Interviewer: What is the target, and where does the binder sit?

Designer: It is a DUF6455 domain-containing protein from Rhodobacterales, possibly just one domain of it. The binder, a nanobody, sits on a mostly helical face. All structures and binding effects here come from computation, so they may be mistaken.

Interviewer: The target sequence is: MDGSPDRLGDLSRHFWLARSVARVMGLNLSECIARGKLTEDQYARMITRCRAGGCAVMCEAWLATQTSRCDKAPSHCAIAEDLNRLAK

The starting nanobody, numbered sequentially, is: QVQLVESGGGLVQAGGSLRLSCAASGSLYPIALTGWYRQAPGKQRELVAVIFRSGVTLYADSVEGRSTISSDNAKNTVYLQLSSLKPEDTAVYYCNALVYVRGRPRIFPQYWGQGTQVTVSS

In silico complex, binder last:
Amino acid sequence: MDGSPDRLGDLSRHFWLARSVARVMGLNLSECIARGKLTEDQYARMITRCRAGGCAVMCEAWLATQTSRCDKAPSHCAIAEDLNRLAK
Amino acid sequence: QVQLVESGGGLVQAGGSLRLSCAASGSLYPIALTGWYRQAPGKQRELVAVIFRSGVTLYADSVEGRSTISSDNAKNTVYLQLSSLKPEDTAVYYCNALVYVRGRPRIFPQYWGQGTQVTVSS
């Protein structure tokens, strides 16, 4: 139950969350890198921001309810601006 | 097909260091990123560190400051240097490679190594 409130979220969990939210939006982040829309450095910073966002449980719950493509990132998402930019 | 072979595991005393290696062979396509995972008994497998082709890296908090992931592209090998080892670092360590396959559509298959055991005694 107790954990440091200042620690970044789990790397594995957030790597998966970021990719999963992107997938619901019809995005493949690896493809975005291959096409030059996203640099590897930008991607690493997105993952760190996702880990700092404090929204993992809400994000997992949101993902569990998605049945179709979303045009925009959910409002709880710490990387929403980045994902919405890539979706354009 | 890509084959990944981990090595460098073993028994080490707390406070010690190990360098794990992940040698890749057989790939016709570039490796987009390589990750080191670990799985302790009774725990879920967790991502420990990632390195991209460019050398950009990410680390789990549990190993930040105590680990370095690096690559030797000439040898197709990725290393994980672990230092200040703790009994909690005891796990099987696996490498994973995400490969970029050109085509329509582009695909990104993943490959896993067999794992190497790291045991840290007090």

How do they meet?

Designer: The binder's framework Leu47 and CDR2 residues Val50 and Leu58 cover a hydrophobic patch around the target's Leu11 and Phe15. CDR2 also reaches the target's Glu40, while CDR3 lies by its Glu31.

Interviewer: If we make V56T and Y100R, do we lose affinity?

Designer: Yes, predicted affinity falls sharply. The binder's Val56 rests against the target's Glu40 and Asp41, and its Tyr100 against Ala34. Both replacements are more polar, and the variant has no reliable placement. Neither change can be blamed alone.

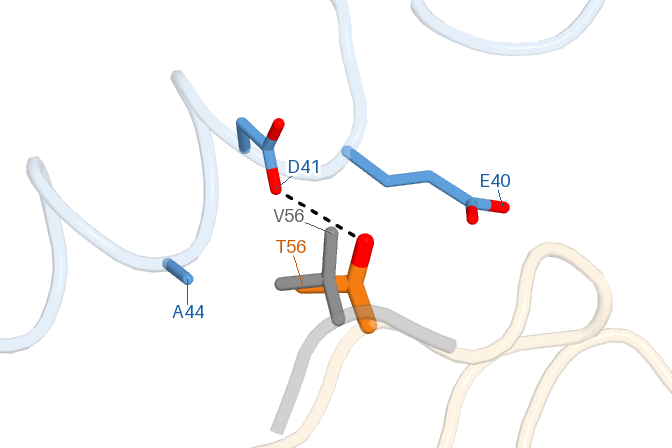
V56T beside the target's Glu40, Asp41 and Ala44, with the old side chain gray, the new one orange and target residues blue. Here and below, any dashes link polar atoms that lie close in one sampled model; a bond that most other predictions lack is treated as absent in the text.

Interviewer: Would L33I with Y100R hurt the binder's grip?

Designer: Yes, it is expected to weaken. Leu33 in CDR1 only grazes the target's Phe15, and isoleucine branches closer to the backbone. The aromatic ring on Ala34 goes too. The binding geometry becomes uncertain, and either change could be responsible.

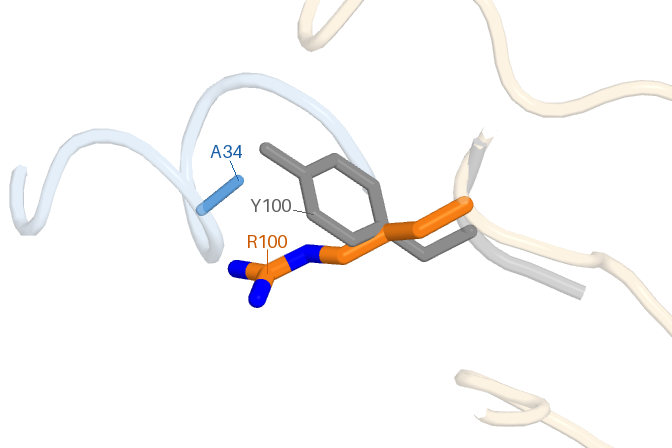
Y100R near the target's Ala34.

Interviewer: After F52I and L98M, does binding go down?

Designer: Yes, far down in the prediction. Phe52 in CDR2 lies against the target's Glu40 and Tyr43, whereas Leu98 in CDR3 hardly reaches Ser30. Losing the ring is a plausible cause, but the changes come together and leave no clear pose.

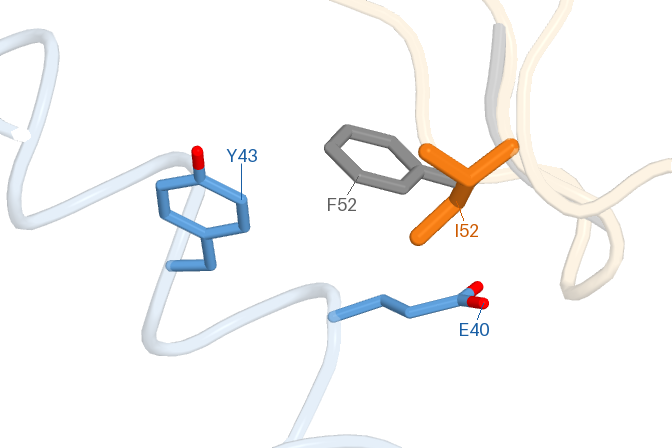
F52I, overlaid on the incumbent's pose, with the target's Glu40 and Tyr43.

Interviewer: Evaluate the effect of L58F on affinity.

Designer: Computed affinity decreases greatly. The binder's Leu58 nestles among the target's Leu11, Phe15, Ala44 and Ile47. Phenylalanine is hydrophobic too, yet the variant does not settle, which suggests the space is too tight for a rigid ring.

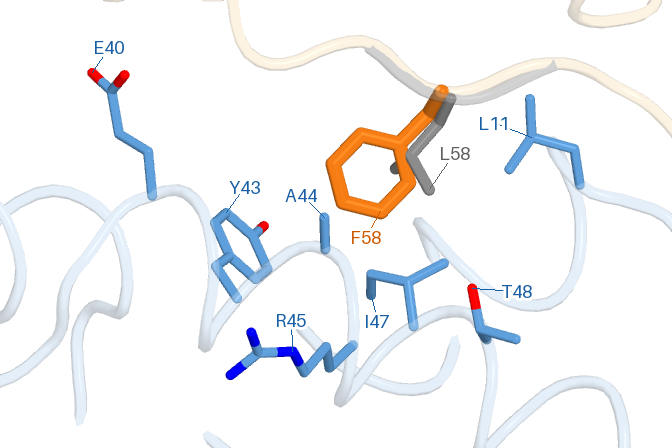
L58F, overlaid on the incumbent's pose, among target residues including Leu11, Ala44 and Ile47.

Interviewer: Should V56Y with Y59H be avoided?

Designer: Yes, modelled binding drops steeply. Tyrosine adds bulk where Val56 meets the target's Glu40 and Asp41. The binder's Tyr59 hydrogen-bonds to the target's Arg51 through its backbone, which histidine could in principle do too. Crowding is possible, but no dependable pose remains to show it.

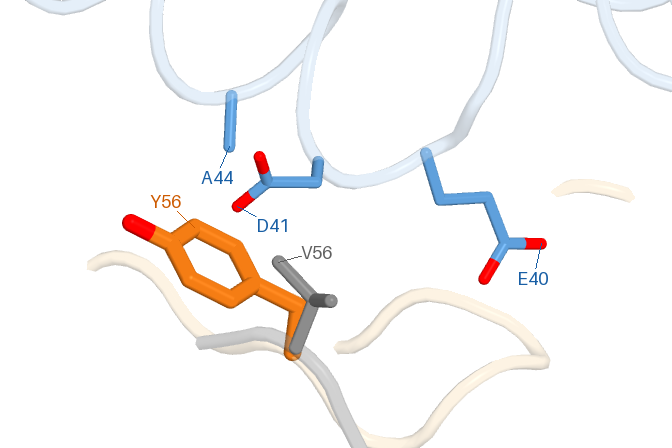
V56Y beside the target's Glu40, Asp41 and Ala44.

Interviewer: Suppose someone swaps in R106G. Is that an upgrade?

Designer: No, a predicted downgrade. Arg106 in CDR3 lies along the target's Glu31 and forms a salt bridge with it. Glycine offers neither charge nor packing and may loosen the loop. The pose becomes doubtful.

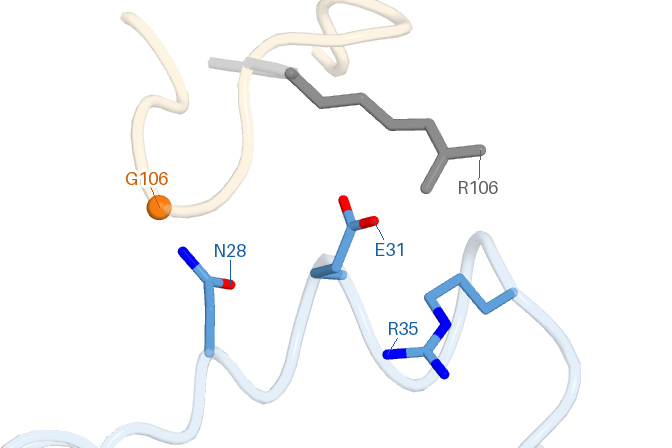
R106G, overlaid on the incumbent's pose, with the target's Asn28, Glu31 and Arg35.

Interviewer: If we make R106N, do we lose affinity?

Designer: Yes, it is predicted to fall, again without a firm pose. Asparagine is polar but short and neutral. Taken with glycine, this suggests that arginine's reach and charge toward the target's Glu31 matter in this design.

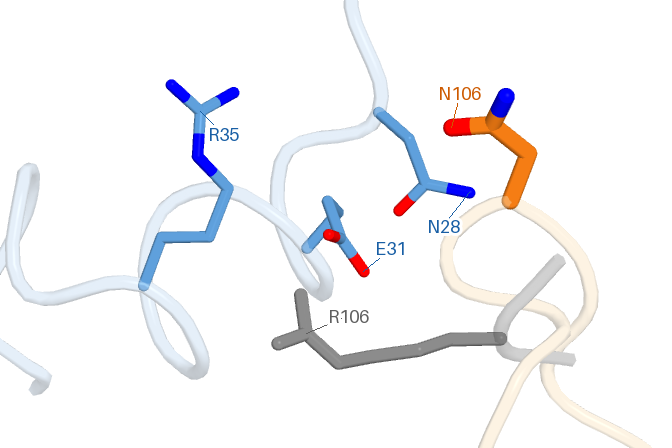
R106N, overlaid on the incumbent's pose, with the target's Asn28, Glu31 and Arg35.

Interviewer: Would R53H hurt the grip?

Designer: Yes, the modelled grip weakens and the placement is unsure. Arg53 in CDR2 only brushes the target's Glu40, so direct contacts explain little. Histidine is mostly neutral and may give up a longer-range attraction to that acid.

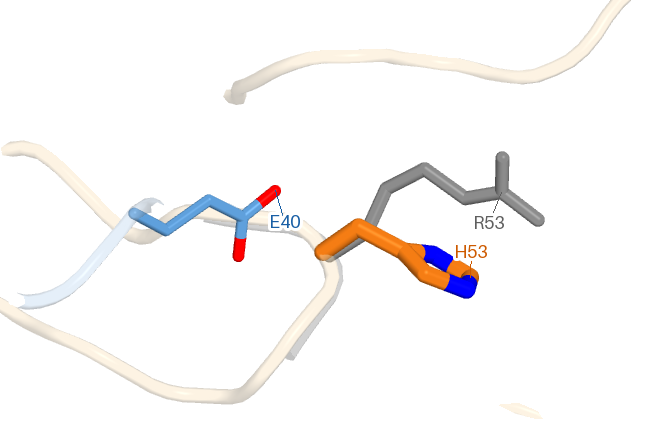
R53H near the target's Glu40.

Interviewer: With R53K and L58P, does binding go down?

Designer: Yes, it is expected to plunge, and no convincing pose emerges. Lysine keeps the charge near the target's Glu40. Proline removes leucine's reach into the hydrophobic patch and can distort a strand, making it the likelier, though unproven, cause.

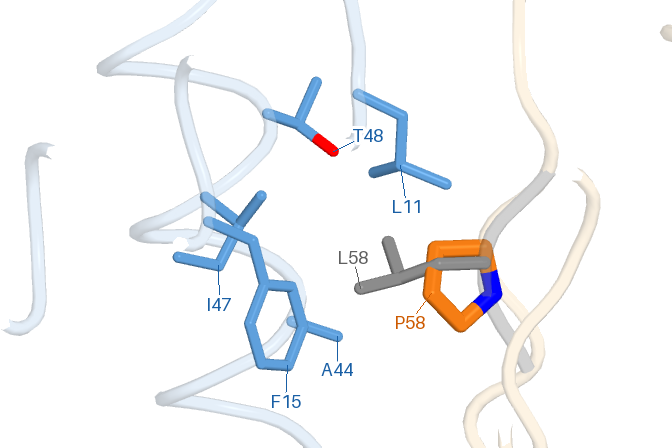
L58P, overlaid on the incumbent's pose, with target residues including Leu11, Phe15 and Ile47.

Interviewer: What does R53Y do to affinity?

Designer: Predicted affinity decreases, with the pose again unresolved. Like histidine, tyrosine puts a ring in place of a flexible positive side chain near the target's Glu40. Charge may matter more than that faint contact implies.

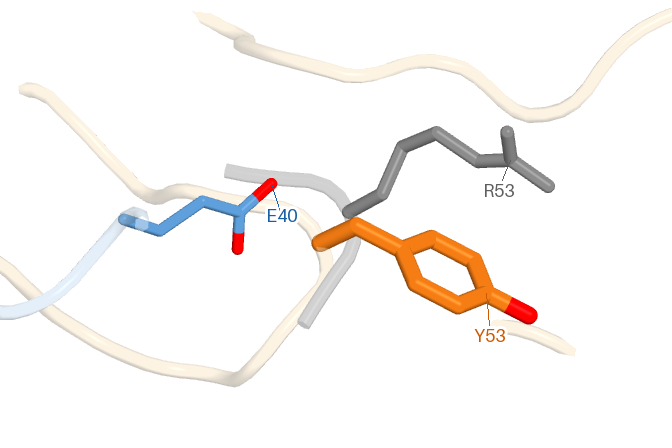
R53Y near the target's Glu40.

Interviewer: Should S54R with Q110E be avoided?

Designer: No, the pair boosts predicted binding and becomes the incumbent. In CDR2, Arg54 loses serine's side-chain hydrogen bond to the target's Glu40, but keeps the backbone bond and leans on that residue. In CDR3, Gln110 has no stable contact, whereas Glu110 forms a salt bridge with the target's Arg19.

The pose shifts too. The binder's Leu47 and Arg53 gain backbone hydrogen bonds to Ser12 and Glu40 respectively, and Phe52 reaches Ile33. Its Val56 leaves Asp41, Leu58 leaves Phe15, and Phe108 leaves Ser30. The credit cannot be divided between the changes.

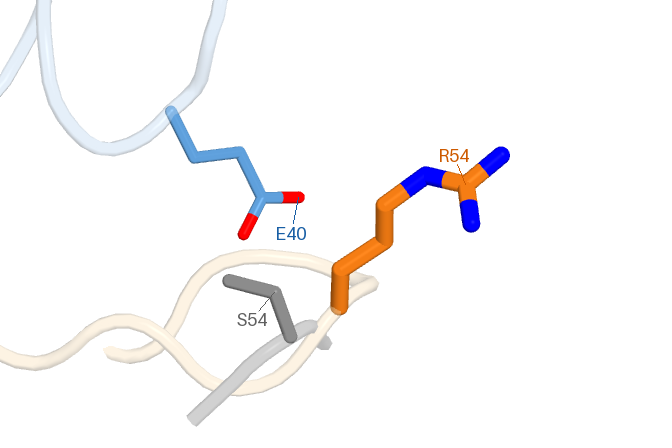
S54R beside the target's Glu40.

Interviewer: Suppose we now swap in Y100R alone. Is that an upgrade?

Designer: Yes, a predicted upgrade, and it is carried forward. Tyr100 now lies on the target's Glu31 and Ala34, while arginine just skims Ala34. The binder's Val56 regains Asp41, and its Phe108 regains Ser30. Positive charge near Glu31 may also help. The earlier losses with Y100R involve other changes and the starting design, so context matters.

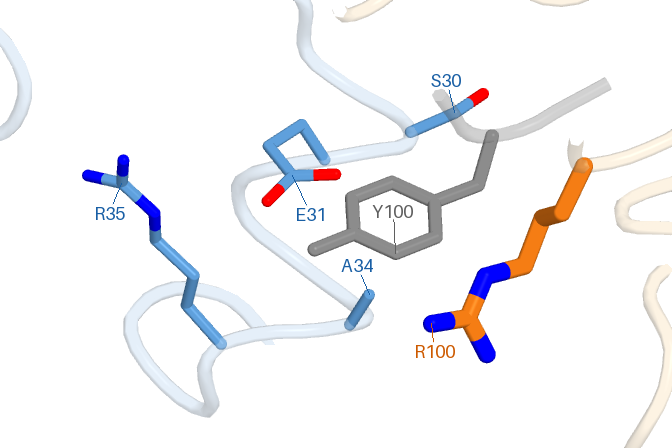
Y100R with the target's Ser30, Glu31, Ala34 and Arg35.

Interviewer: If we make F52K and R106Y, do we lose affinity?

Designer: Yes, computed affinity falls heavily and no trustworthy pose remains. Lysine replaces a ring seated on the target's Ile33, Glu40 and Tyr43. The binder's Arg106 now touches Glu31 but sits near the like-charged Arg35. Any relief from removing that repulsion is evidently outweighed.

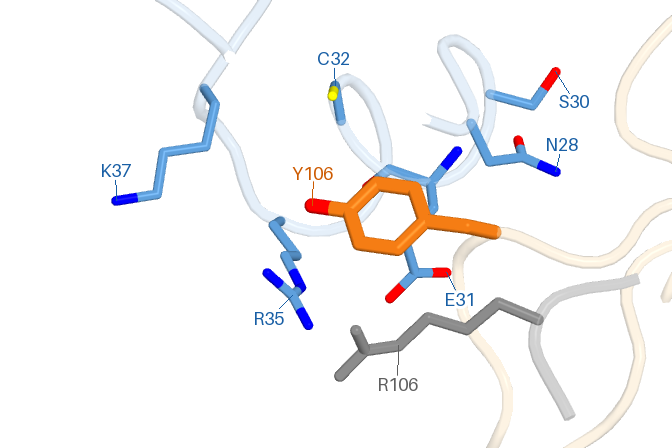
R106Y, overlaid on the incumbent's pose, with target residues including Glu31 and Arg35.

Interviewer: Would G55L with L98V hurt the grip?

Designer: Yes, severely, by the prediction. The binder's Gly55 is only just in touch with the target's Glu40, as is Leu98 with Arg19. Such light contacts don't explain the loss of a defined pose. The CDR2 turn may need glycine's flexibility, but that change isn't isolated.

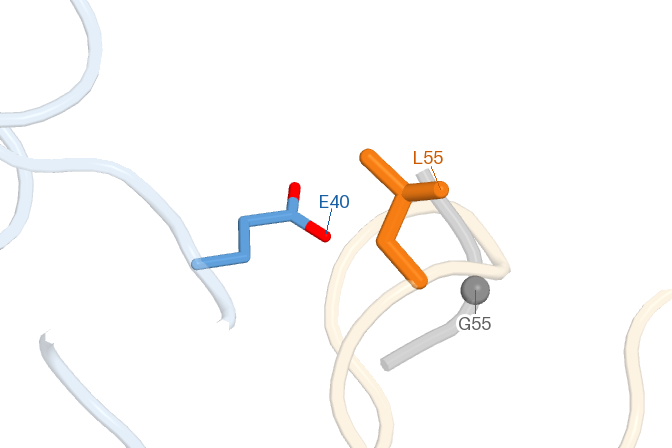
G55L, overlaid on the incumbent's pose, near the target's Glu40.

Interviewer: After F52E, does binding go down?

Designer: Yes, predicted binding collapses, and the placement is uncertain. Glutamate removes the ring from the target's Ile33 and Tyr43 and brings negative charge beside Glu40. The isoleucine and lysine variants also fare badly, consistent with a need for aromatic packing.

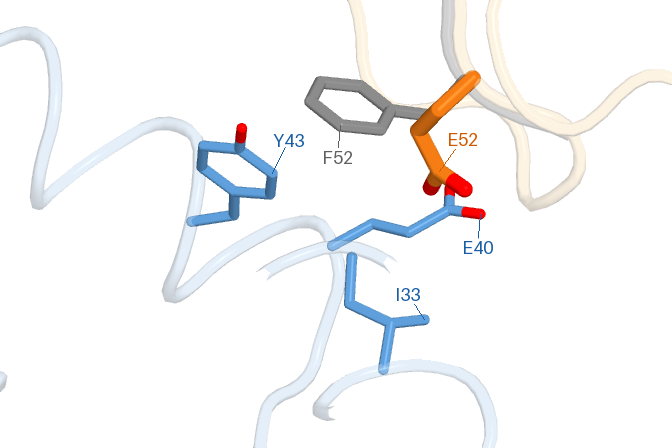
F52E, overlaid on the incumbent's pose, with the target's Ile33, Glu40 and Tyr43.

Interviewer: Evaluate A32T.

Designer: It has no discernible effect on predicted affinity. Ala32 in CDR1 grazes the target's Ser30, and the larger threonine sits more fully against it. That extra contact apparently adds little, so the incumbent keeps alanine.

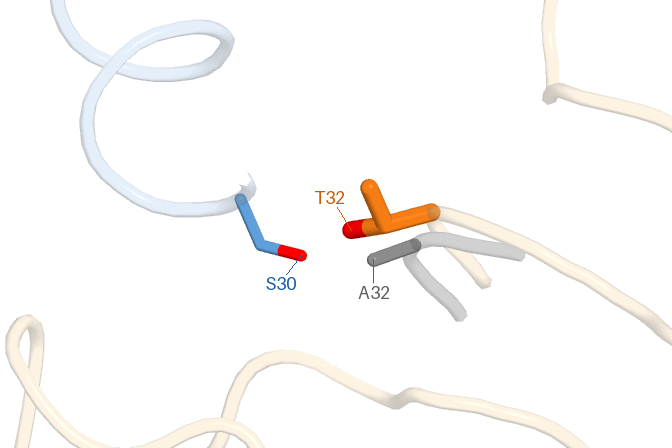
A32T beside the target's Ser30.

Interviewer: Should L98D be avoided?

Designer: No, it greatly boosts predicted binding and joins the incumbent. Leu98 scarcely meets the target's Arg19, but aspartate forms a salt bridge with it, and both hydrogen-bonds to and rests on Ser30. The binder's Leu33 also gains Tyr43, while Val56 loses Asp41. A short acid seems to suit these polar neighbors better than a hydrocarbon.

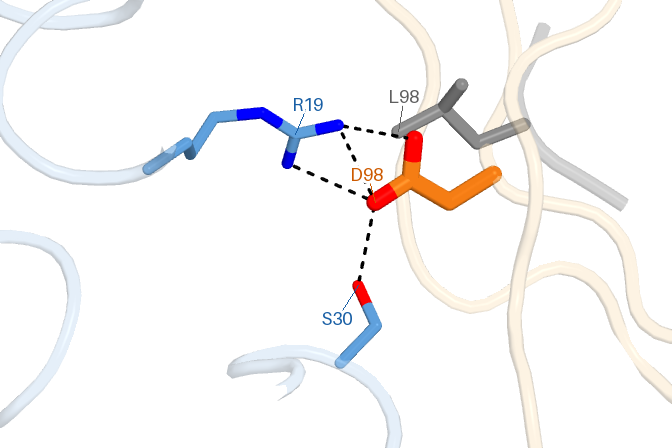
L98D with the target's Arg19 and Ser30.

Interviewer: Suppose someone swaps in L33Y and R53S. Is that an upgrade?

Designer: No, a large predicted downgrade. The binder's Tyr33 keeps the target's Phe15, loses Tyr43 and hydrogen-bonds to Arg19. Ser53 retains the backbone bond to Glu40 and adds one from its side chain, but drops the positive charge. Meanwhile, Asp98 loses its salt bridge to Arg19, perhaps because tyrosine competes for it. The new hydrogen bonds apparently don't compensate.

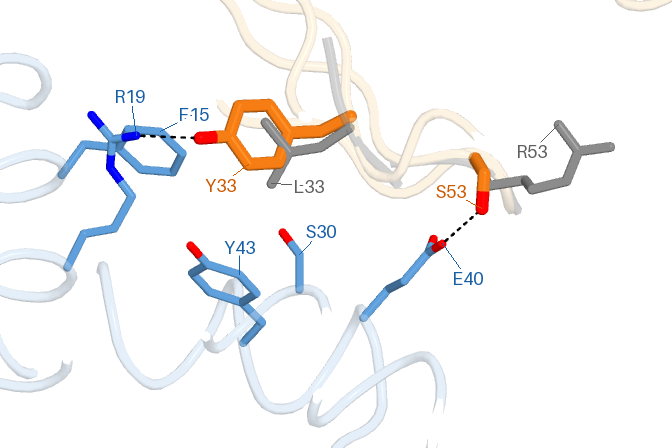
L33Y and R53S with the target's Phe15, Arg19, Ser30, Glu40 and Tyr43.

Interviewer: Which design comes out best overall?

Designer: The one carrying S54R, L98D, Y100R and Q110E. It is predicted to bind far better than the start, with a confidently modelled interface in which Arg100 forms a salt bridge to the target's Glu31.

Its sequence is: QVQLVESGGGLVQAGGSLRLSCAASGSLYPIALTGWYRQAPGKQRELVAVIFRRGVTLYADSVEGRSTISSDNAKNTVYLQLSSLKPEDTAVYYCNADVRVRGRPRIFPEYWGQGTQVTVSS

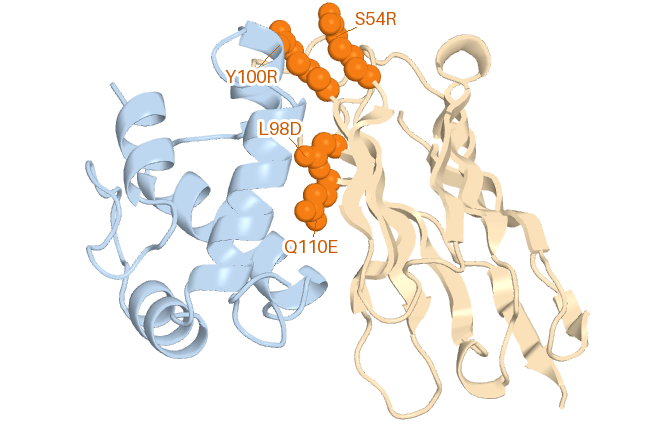
The whole final complex, target pale blue and binder pale orange, with side chains that differ from the start as orange spheres.

Interviewer: What does this target want from a binder?

Designer: The predictions favor a snug hydrophobic center ringed by complementary charges. The binder's Leu33, Leu47, Val50 and Leu58 cover the surface around the target's Leu11 and Phe15, while aromatic Phe52 sits on Ile33, Glu40 and Tyr43.

Around that center, they favor acids at binder positions 98 and 110 for the target's Arg19, with Asp61 facing Arg51. They favor arginine at 100 near Glu31, and at 53 and 54, whose backbones bond to Glu40. Arg106 seems worth keeping, though its evidence comes mainly from the starting design.

They disfavor a ring at 53 or 58, an acid at 52, and probably anything that parts the binder's Asp98 from the target's Arg19.